Substitutions in a minibinder against a bacterial DUF86 domain-containing protein

The target, a bacterial DUF86 domain-containing protein or one domain of it, had this sequence: MKKKAADILEHIRHYCIDVQETLERFGKDKAVFETDKDFRNSVCMSLFQLGELTGHLPEDFRGATKATIYWPAIKGMRNLFAHNYGAIDIDRVWETALEDIPRLLEFCNKTIEMHRMMEQEAVQPEPDRGALKVNN

The starting design was a minibinder of 68 residues: SKVMLAIQEAIEKIIILPILLIYAIKYEGGGNMTTEQIKKKVEKVKQLIKLVLNNFVDKIEEIEEEEQ

Predicted structure:
Amino acid sequence: MKKKAADILEHIRHYCIDVQETLERFGKDKAVFETDKDFRNSVCMSLFQLGELTGHLPEDFRGATKATIYWPAIKGMRNLFAHNYGAIDIDRVWETALEDIPRLLEFCNKTIEMHRMMEQEAVQPEPDRGALKVNN
Amino acid sequence: SKVMLAIQEAIEKIIILPILLIYAIKYEGGGNMTTEQIKKKVEKVKQLIKLVLNNFVDKIEEIEEEEQ
Repeated sequence: MKKKAADILEHIRHYCIDVQETLERFGKDKAVFETDKDFRNSVCMSLFQLGELTGHLPEDFRGATKATIYWPAIKGMRNLFAHNYGAIDIDRVWETALEDIPRLLEFCNKTIEMHRMMEQEAVQPEPDRGALKVNN
Repeated sequence: SKVMLAIQEAIEKIIILPILLIYAIKYEGGGNMTTEQIKKKVEKVKQLIKLVLNNFVDKIEEIEEEEQ
């Protein structure tokens, strides 16, 4: 049984939330990001984990979803930190955190929701044709 | 616009459901799903597509009522 994509997306979602919480904690301020090493290190660690996790997603899943998510930007974060401690591209990291991560989080939320609903048992009550509503 | 957001939401959910179906057929059960298991998954995805469309229609009606 191969449920790894859904499990991987749950972990990706977790780190996307961590990035957003860190951004909020430091005020989403690029000037602070450029000078505060704790802010940069926290975001960079989360992006490294996202790059690792993206590498574990099946390649056909990434291919099928490439119109929604630009996976190379996220996957590339792994290599940025694994081989070159002294040459972190601050602008690239910032852009990924601000532009790609919110979209990735939204994608994870929708995909996980649809996957969960797809796995639900058939015996639960279903809404009648969307027209059923009790109004008093 | 609220209408454009509702359209985008529905489209993205409808696109991901067939992708998840293909993934389930290829990888769940070790790739050994029977014809009957596949039919059950297809029927579930059909029901979910209908639900997404119904929720979209309901959202549009809500928006129209708010604009009156």

The site was mostly helical. Target residues Phe107, Thr111, Met114, His115 and Met118 formed a largely nonpolar strip, beside a patch made by Phe61, Ala64 and Thr65. Around them lay the target's charged side chains, including Asp60, Arg103, Glu106, Lys110, Glu113 and Glu119. The binder laid its first helix across this surface, while its second helix met the target near Met118.

All structures and binding outcomes here came from a prediction model and were not measured. In each round, a variant with one substitution was ranked against the working design, the best one so far.

The first round put tyrosine in place of Lys13, a residue in the binder's first helix that made a salt bridge to target Glu113 and rested on Met114. Following this substitution, the complex was predicted to be less stable. The tyrosine lay against target Lys110 and Met114 and hydrogen-bonded to Glu113, but a neutral hydrogen bond was probably a poor exchange for a complementary charge.

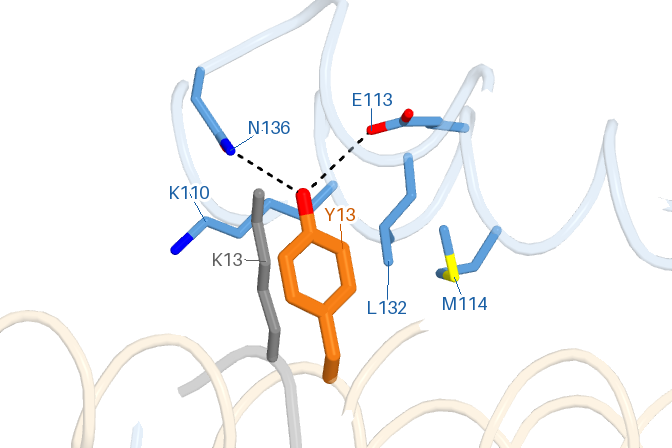
Tyrosine (orange) in place of binder Lys13 (gray), with target residues including Lys110, Glu113 and Met114 in blue. Dashes in these pictures mark polar contacts in a single prediction; a bond that most other predictions lack is treated as absent in the text.

Next came glutamate in place of Ile16, which reached from the first helix to target Phe107, Thr111 and Met114. The binder's predicted hold became far looser. The variant could not be placed reliably on the target, so its contacts were unknown. Burying a carboxylate in that nonpolar patch would presumably have cost too much in lost hydration.

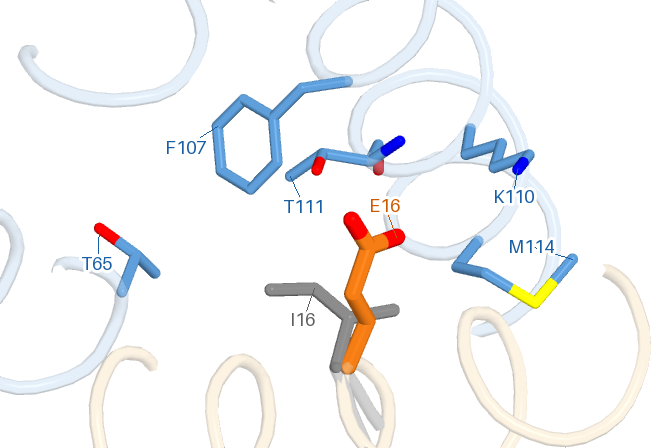
Glutamate in place of binder Ile16, laid onto the earlier pose beside target Phe107, Thr111 and Met114.

Round three tried isoleucine in place of Lys13, the binder's partner for target Glu113 and Met114. Swapped into the working design, it impaired predicted binding. Isoleucine kept the methionine contact but offered nothing to the glutamate, again suggesting that nonpolar packing could not stand in for the lysine's charge.

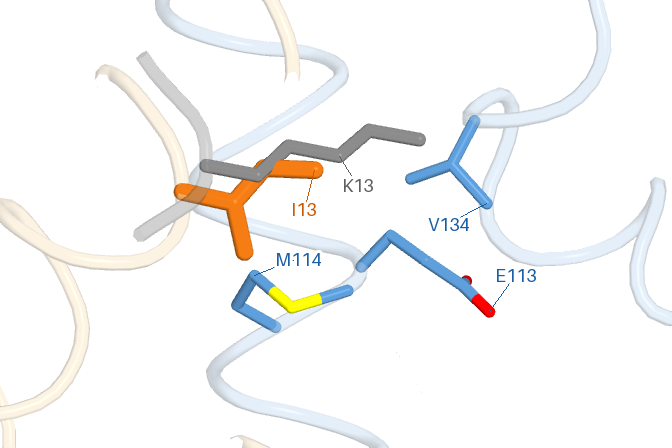
Isoleucine in place of binder Lys13, with target Glu113, Met114 and Val134.

Round four put aspartate in place of Glu9, a first-helix residue that formed a salt bridge with target Lys110 but also lay near the like-charged Glu106. With this substitution the modelled complex was more stable, and Asp9 was carried forward. The aspartate kept both the packing and the salt bridge with Lys110 and no longer approached Glu106. Being one methylene shorter probably let it retain the attraction with less repulsion.

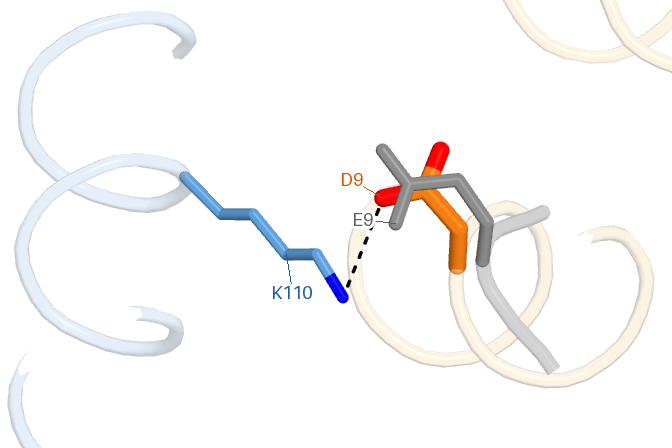
Aspartate in place of binder Glu9, with target Lys110.

Alanine was then tried in place of Leu17, which leaned from the first helix onto target Met114. The computed hold was much looser. Alanine only grazed target Met114 and Met118, so the likely cost was lost nonpolar packing. Binder Leu48 picked up a contact with Met114, but binder Glu12 lost its salt bridge to target Arg103, and binder Lys44 came away from Met118.

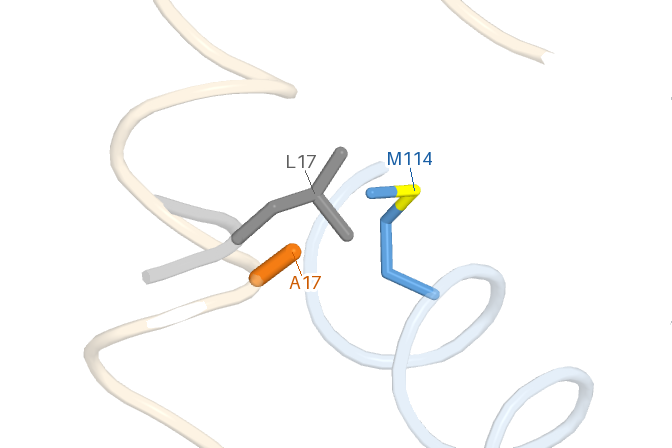
Alanine in place of binder Leu17, with target Met114.

Round six put glutamate in place of Lys13, which in the working design now rested on target Met114 without the bridge to Glu113. This substitution severely impaired predicted binding. The glutamate hardly reached target Lys110, binder Asp9 now sat near target Glu106, and binder Tyr23 lost its hydrogen bond to the backbone of target Ala5. Even without a steady salt bridge, this acidic neighborhood seemed to favor a positive side chain and to tolerate a negative one least.

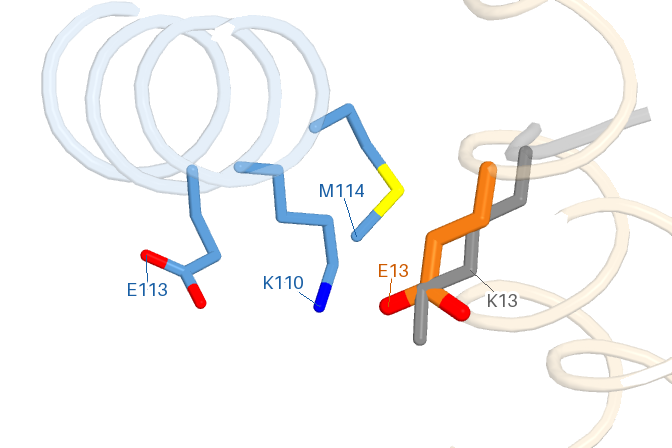
Glutamate in place of binder Lys13, with target Lys110, Glu113 and Met114.

Serine went in place of Leu17 next, at the binder's contact with target Met114. Afterward the complex was predicted to be far less stable. Like alanine, serine only brushed target Met114 and Met118, while binder Leu48 gained a contact with Met114. It was probably too short to cover the methionine, and its hydroxyl had little to gain there.

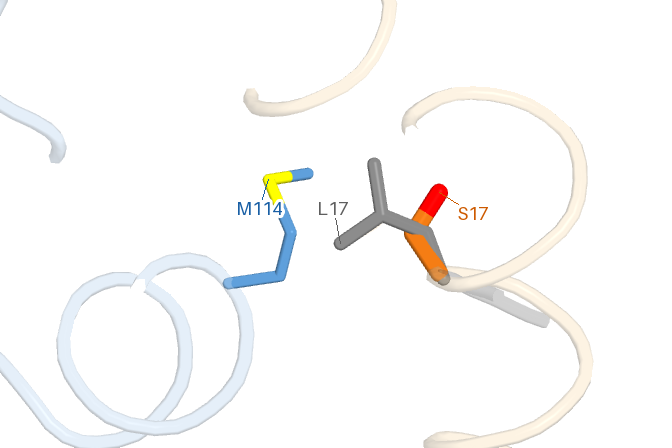
Serine in place of binder Leu17, with target Met114.

Round eight put phenylalanine in place of Leu20, a first-helix residue seated among target Thr111, Met114, His115 and Met118. The modelled grip was far looser. The ring touched Thr111, His115 and Met118 but lost Met114, and binder Lys44 gained a contact with target Val123. Since the side chain remained hydrophobic, the trouble was probably the shape of a broad, flat ring in a space that suited leucine.

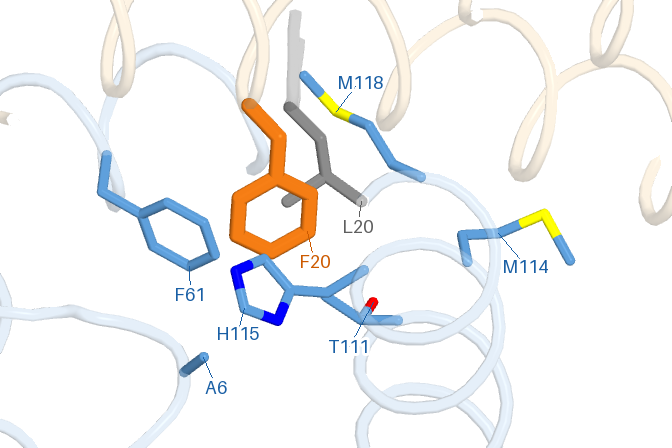
Phenylalanine in place of binder Leu20, with target residues including Thr111, Met114, His115 and Met118.

Serine was tried in place of Ala24, which sat late in the first helix and scarcely met target Met118. The substitution left predicted binding essentially unaltered and was not kept. Serine made only glancing contact with target Met118 and Glu119, while Glu28 in the binder's loop settled against target Lys4. Either small residue apparently fitted at this margin.

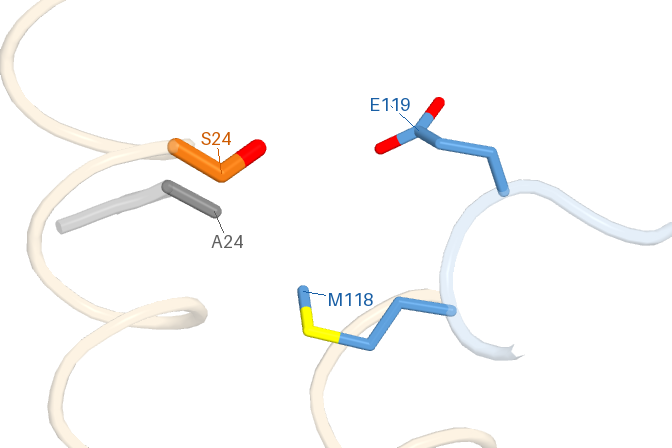
Serine in place of binder Ala24, with target Met118 and Glu119.

Round ten put threonine in place of Leu17, the binder residue lying on target Met114. The resulting complex was computed to be less stable. Threonine only skimmed target Met114 and Met118. Binder Lys13 regained its bridge to target Glu113, while binder Glu12 lost its bridge to target Arg103. The penalty was smaller than with alanine or serine, perhaps because threonine retained more of leucine's bulk.

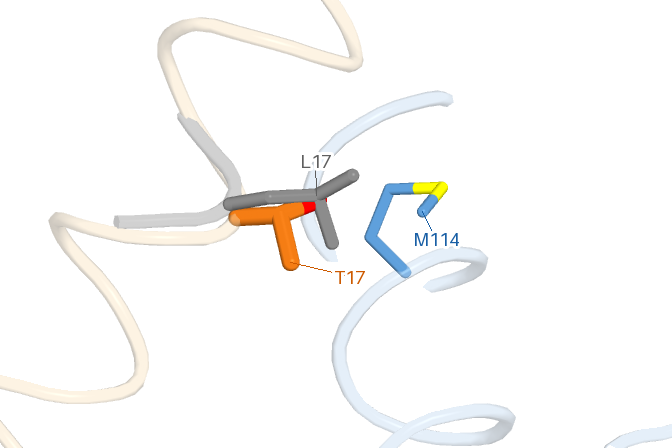
Threonine in place of binder Leu17, with target Met114.

On the binder's second helix, glutamate went in place of Lys59, which had no lasting contact with the target. The predicted hold was about the same, and the lysine stayed. Glutamate found no partner either, so the position was presumably too remote for a charge reversal to matter.

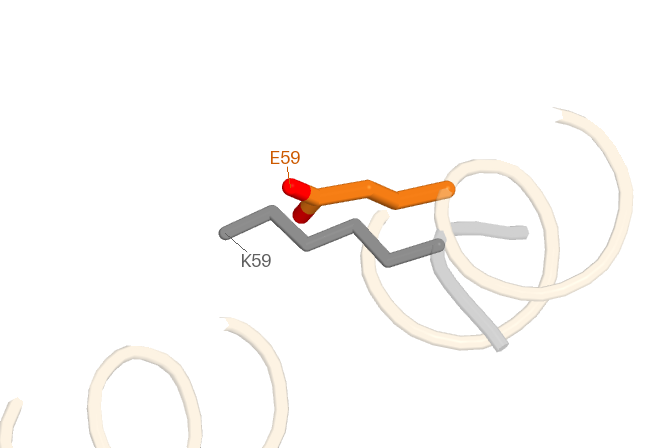
Glutamate in place of binder Lys59, with no target residue near enough to be drawn.

Round twelve tried asparagine in place of Gln47, a second-helix residue just within reach of target Val123. In the working design it made no appreciable difference to predicted binding and was not adopted. The shorter amide had no consistent target contact, and binder Tyr23 lost its hydrogen bond to the backbone of target Ala5. Neither lost interaction seemed to count for much.

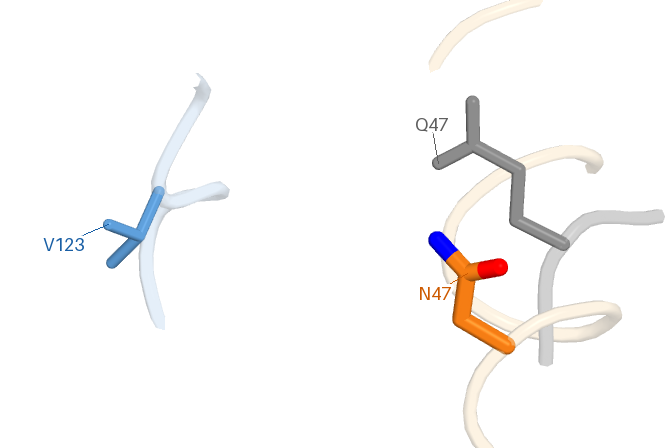
Asparagine in place of binder Gln47, with target Val123.

Serine then went in place of Asp9, the binder residue that lay against target Lys110 and paired with its charge. Following the substitution, the modelled complex was less stable. Serine made only faint contact with the lysine, and the missing salt bridge was the likeliest cause.

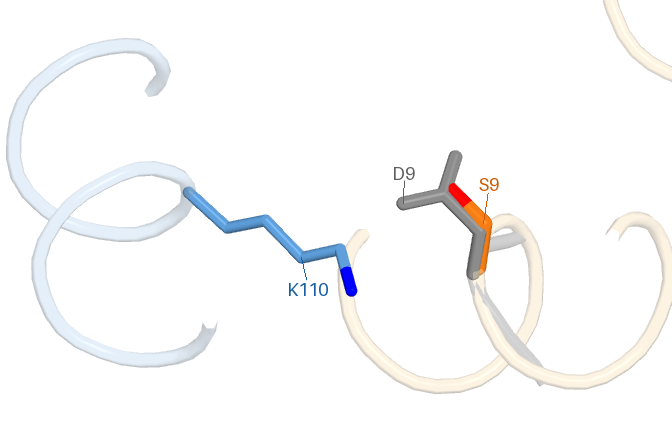
Serine in place of binder Asp9, with target Lys110.

Round fourteen put phenylalanine in place of Leu48, through which the second helix pressed on target Met117 and Met118. The expected hold was much looser. No dependable binding pose emerged, so there were no contacts to explain the result. The larger, more rigid ring may not have fitted between the helix and the methionines.

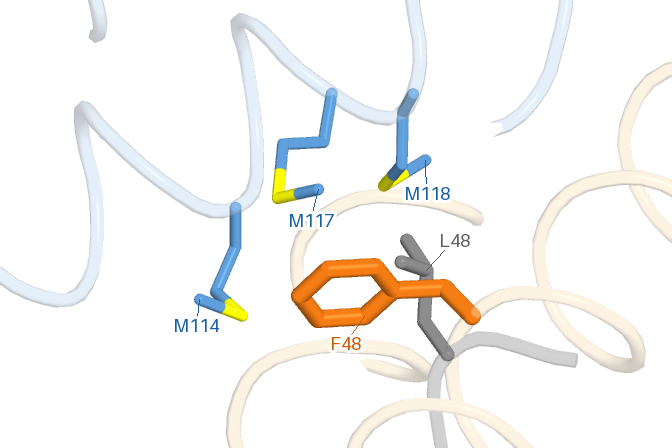
Phenylalanine in place of binder Leu48, with target Met114, Met117 and Met118.

Asparagine was tried in place of Leu20, the binder side chain surrounded by target Thr111, Met114, His115 and Met118. Introduced into the working design, it greatly weakened predicted binding, and the binder's position on the target became uncertain. Asparagine roughly resembles leucine in outline, but its amide would probably have given up water without finding enough hydrogen-bond partners. Taken with phenylalanine, this suggested that both shape and hydrophobicity mattered here.

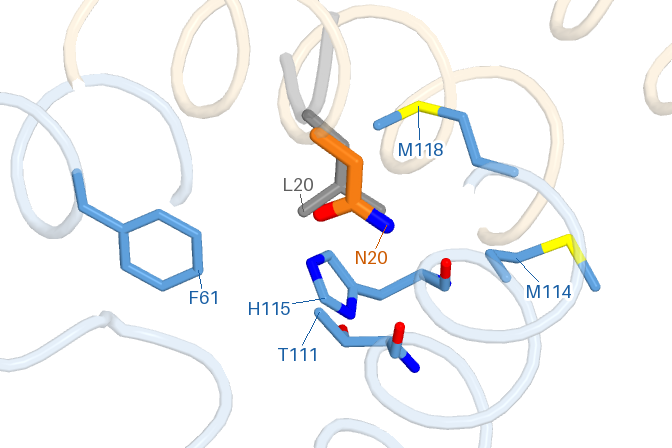
Asparagine in place of binder Leu20, laid onto the earlier pose among target Thr111, Met114, His115 and Met118.

Round sixteen put isoleucine in place of Asp9, the binder's salt-bridge partner for target Lys110. The complex was then predicted to be far less stable. Isoleucine still touched the lysine but could not pair with its charge, and a restored bridge from binder Lys13 to target Glu113 did not compensate. It may have fared worse than serine because it also brought a greasy group into charged surroundings.

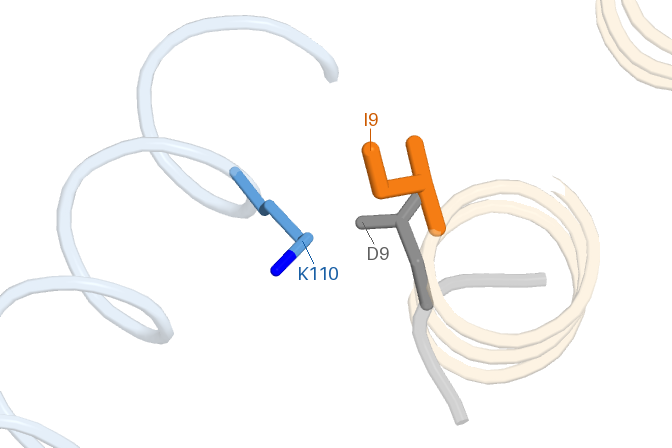
Isoleucine in place of binder Asp9, with target Lys110.

Alanine went in place of Ile19, a first-helix residue that covered target Phe61, Ala64 and Thr65. The predicted hold was tighter, and Ala19 was carried forward. Alanine retained only the Phe61 contact, but binder Ile15 now reached target Thr65, binder Ile16 reached target Lys110, and binder Leu17 reached target Met118. Binder Tyr23 lost its hydrogen bond to the backbone of target Ala5. Removing bulk probably let the helix settle more closely along the site.

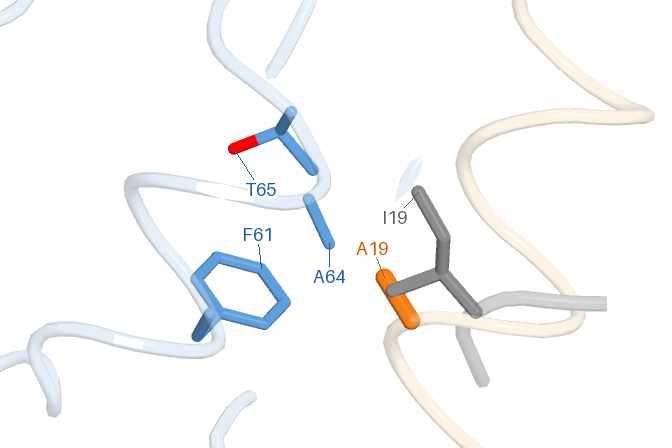
Alanine in place of binder Ile19, with target Phe61, Ala64 and Thr65.

The best design of the series combined aspartate in place of Glu9 with alanine in place of Ile19. It ranked far above the start, and its interface was confidently predicted. Its sequence was: SKVMLAIQDAIEKIIILPALLIYAIKYEGGGNMTTEQIKKKVEKVKQLIKLVLNNFVDKIEEIEEEEQ

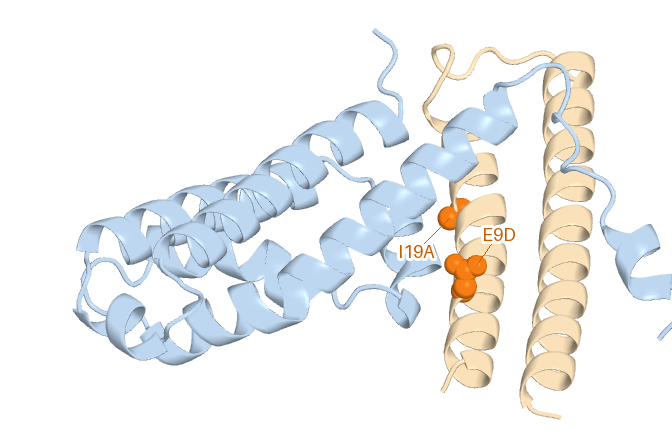
The final complex, with the target pale blue, the binder pale orange, and binder Asp9 and Ala19 as orange spheres.

The predictions favored an aliphatic core, with binder Ile16, Leu17, Leu20 and Leu48 covering the target strip from Phe107 to Met118. Glutamate at 16, smaller residues at 17, asparagine at 20 and phenylalanine at 20 or 48 were all substitutions to avoid. At binder position 19, facing target Phe61, alanine was preferred to the bulkier isoleucine.

At the rim, the predictions favored matched charges: a short acidic side chain at binder position 9 for target Lys110, and lysine at position 13 over the neutral or acidic alternatives tried. The final model also paired binder Glu12 with target Arg103 and Lys110, binder Lys26 and Tyr27 with target Asp60, and binder Lys41 with target Glu119, while binder Tyr23 lay on target Pro58 and Phe61. Those positions were never varied, and the single substitutions at binder positions 24, 47 and 59 made little difference. Overall, the modelled target preferred a closely seated helix with leucine-sized side chains on its methionines and complementary charges around the edge.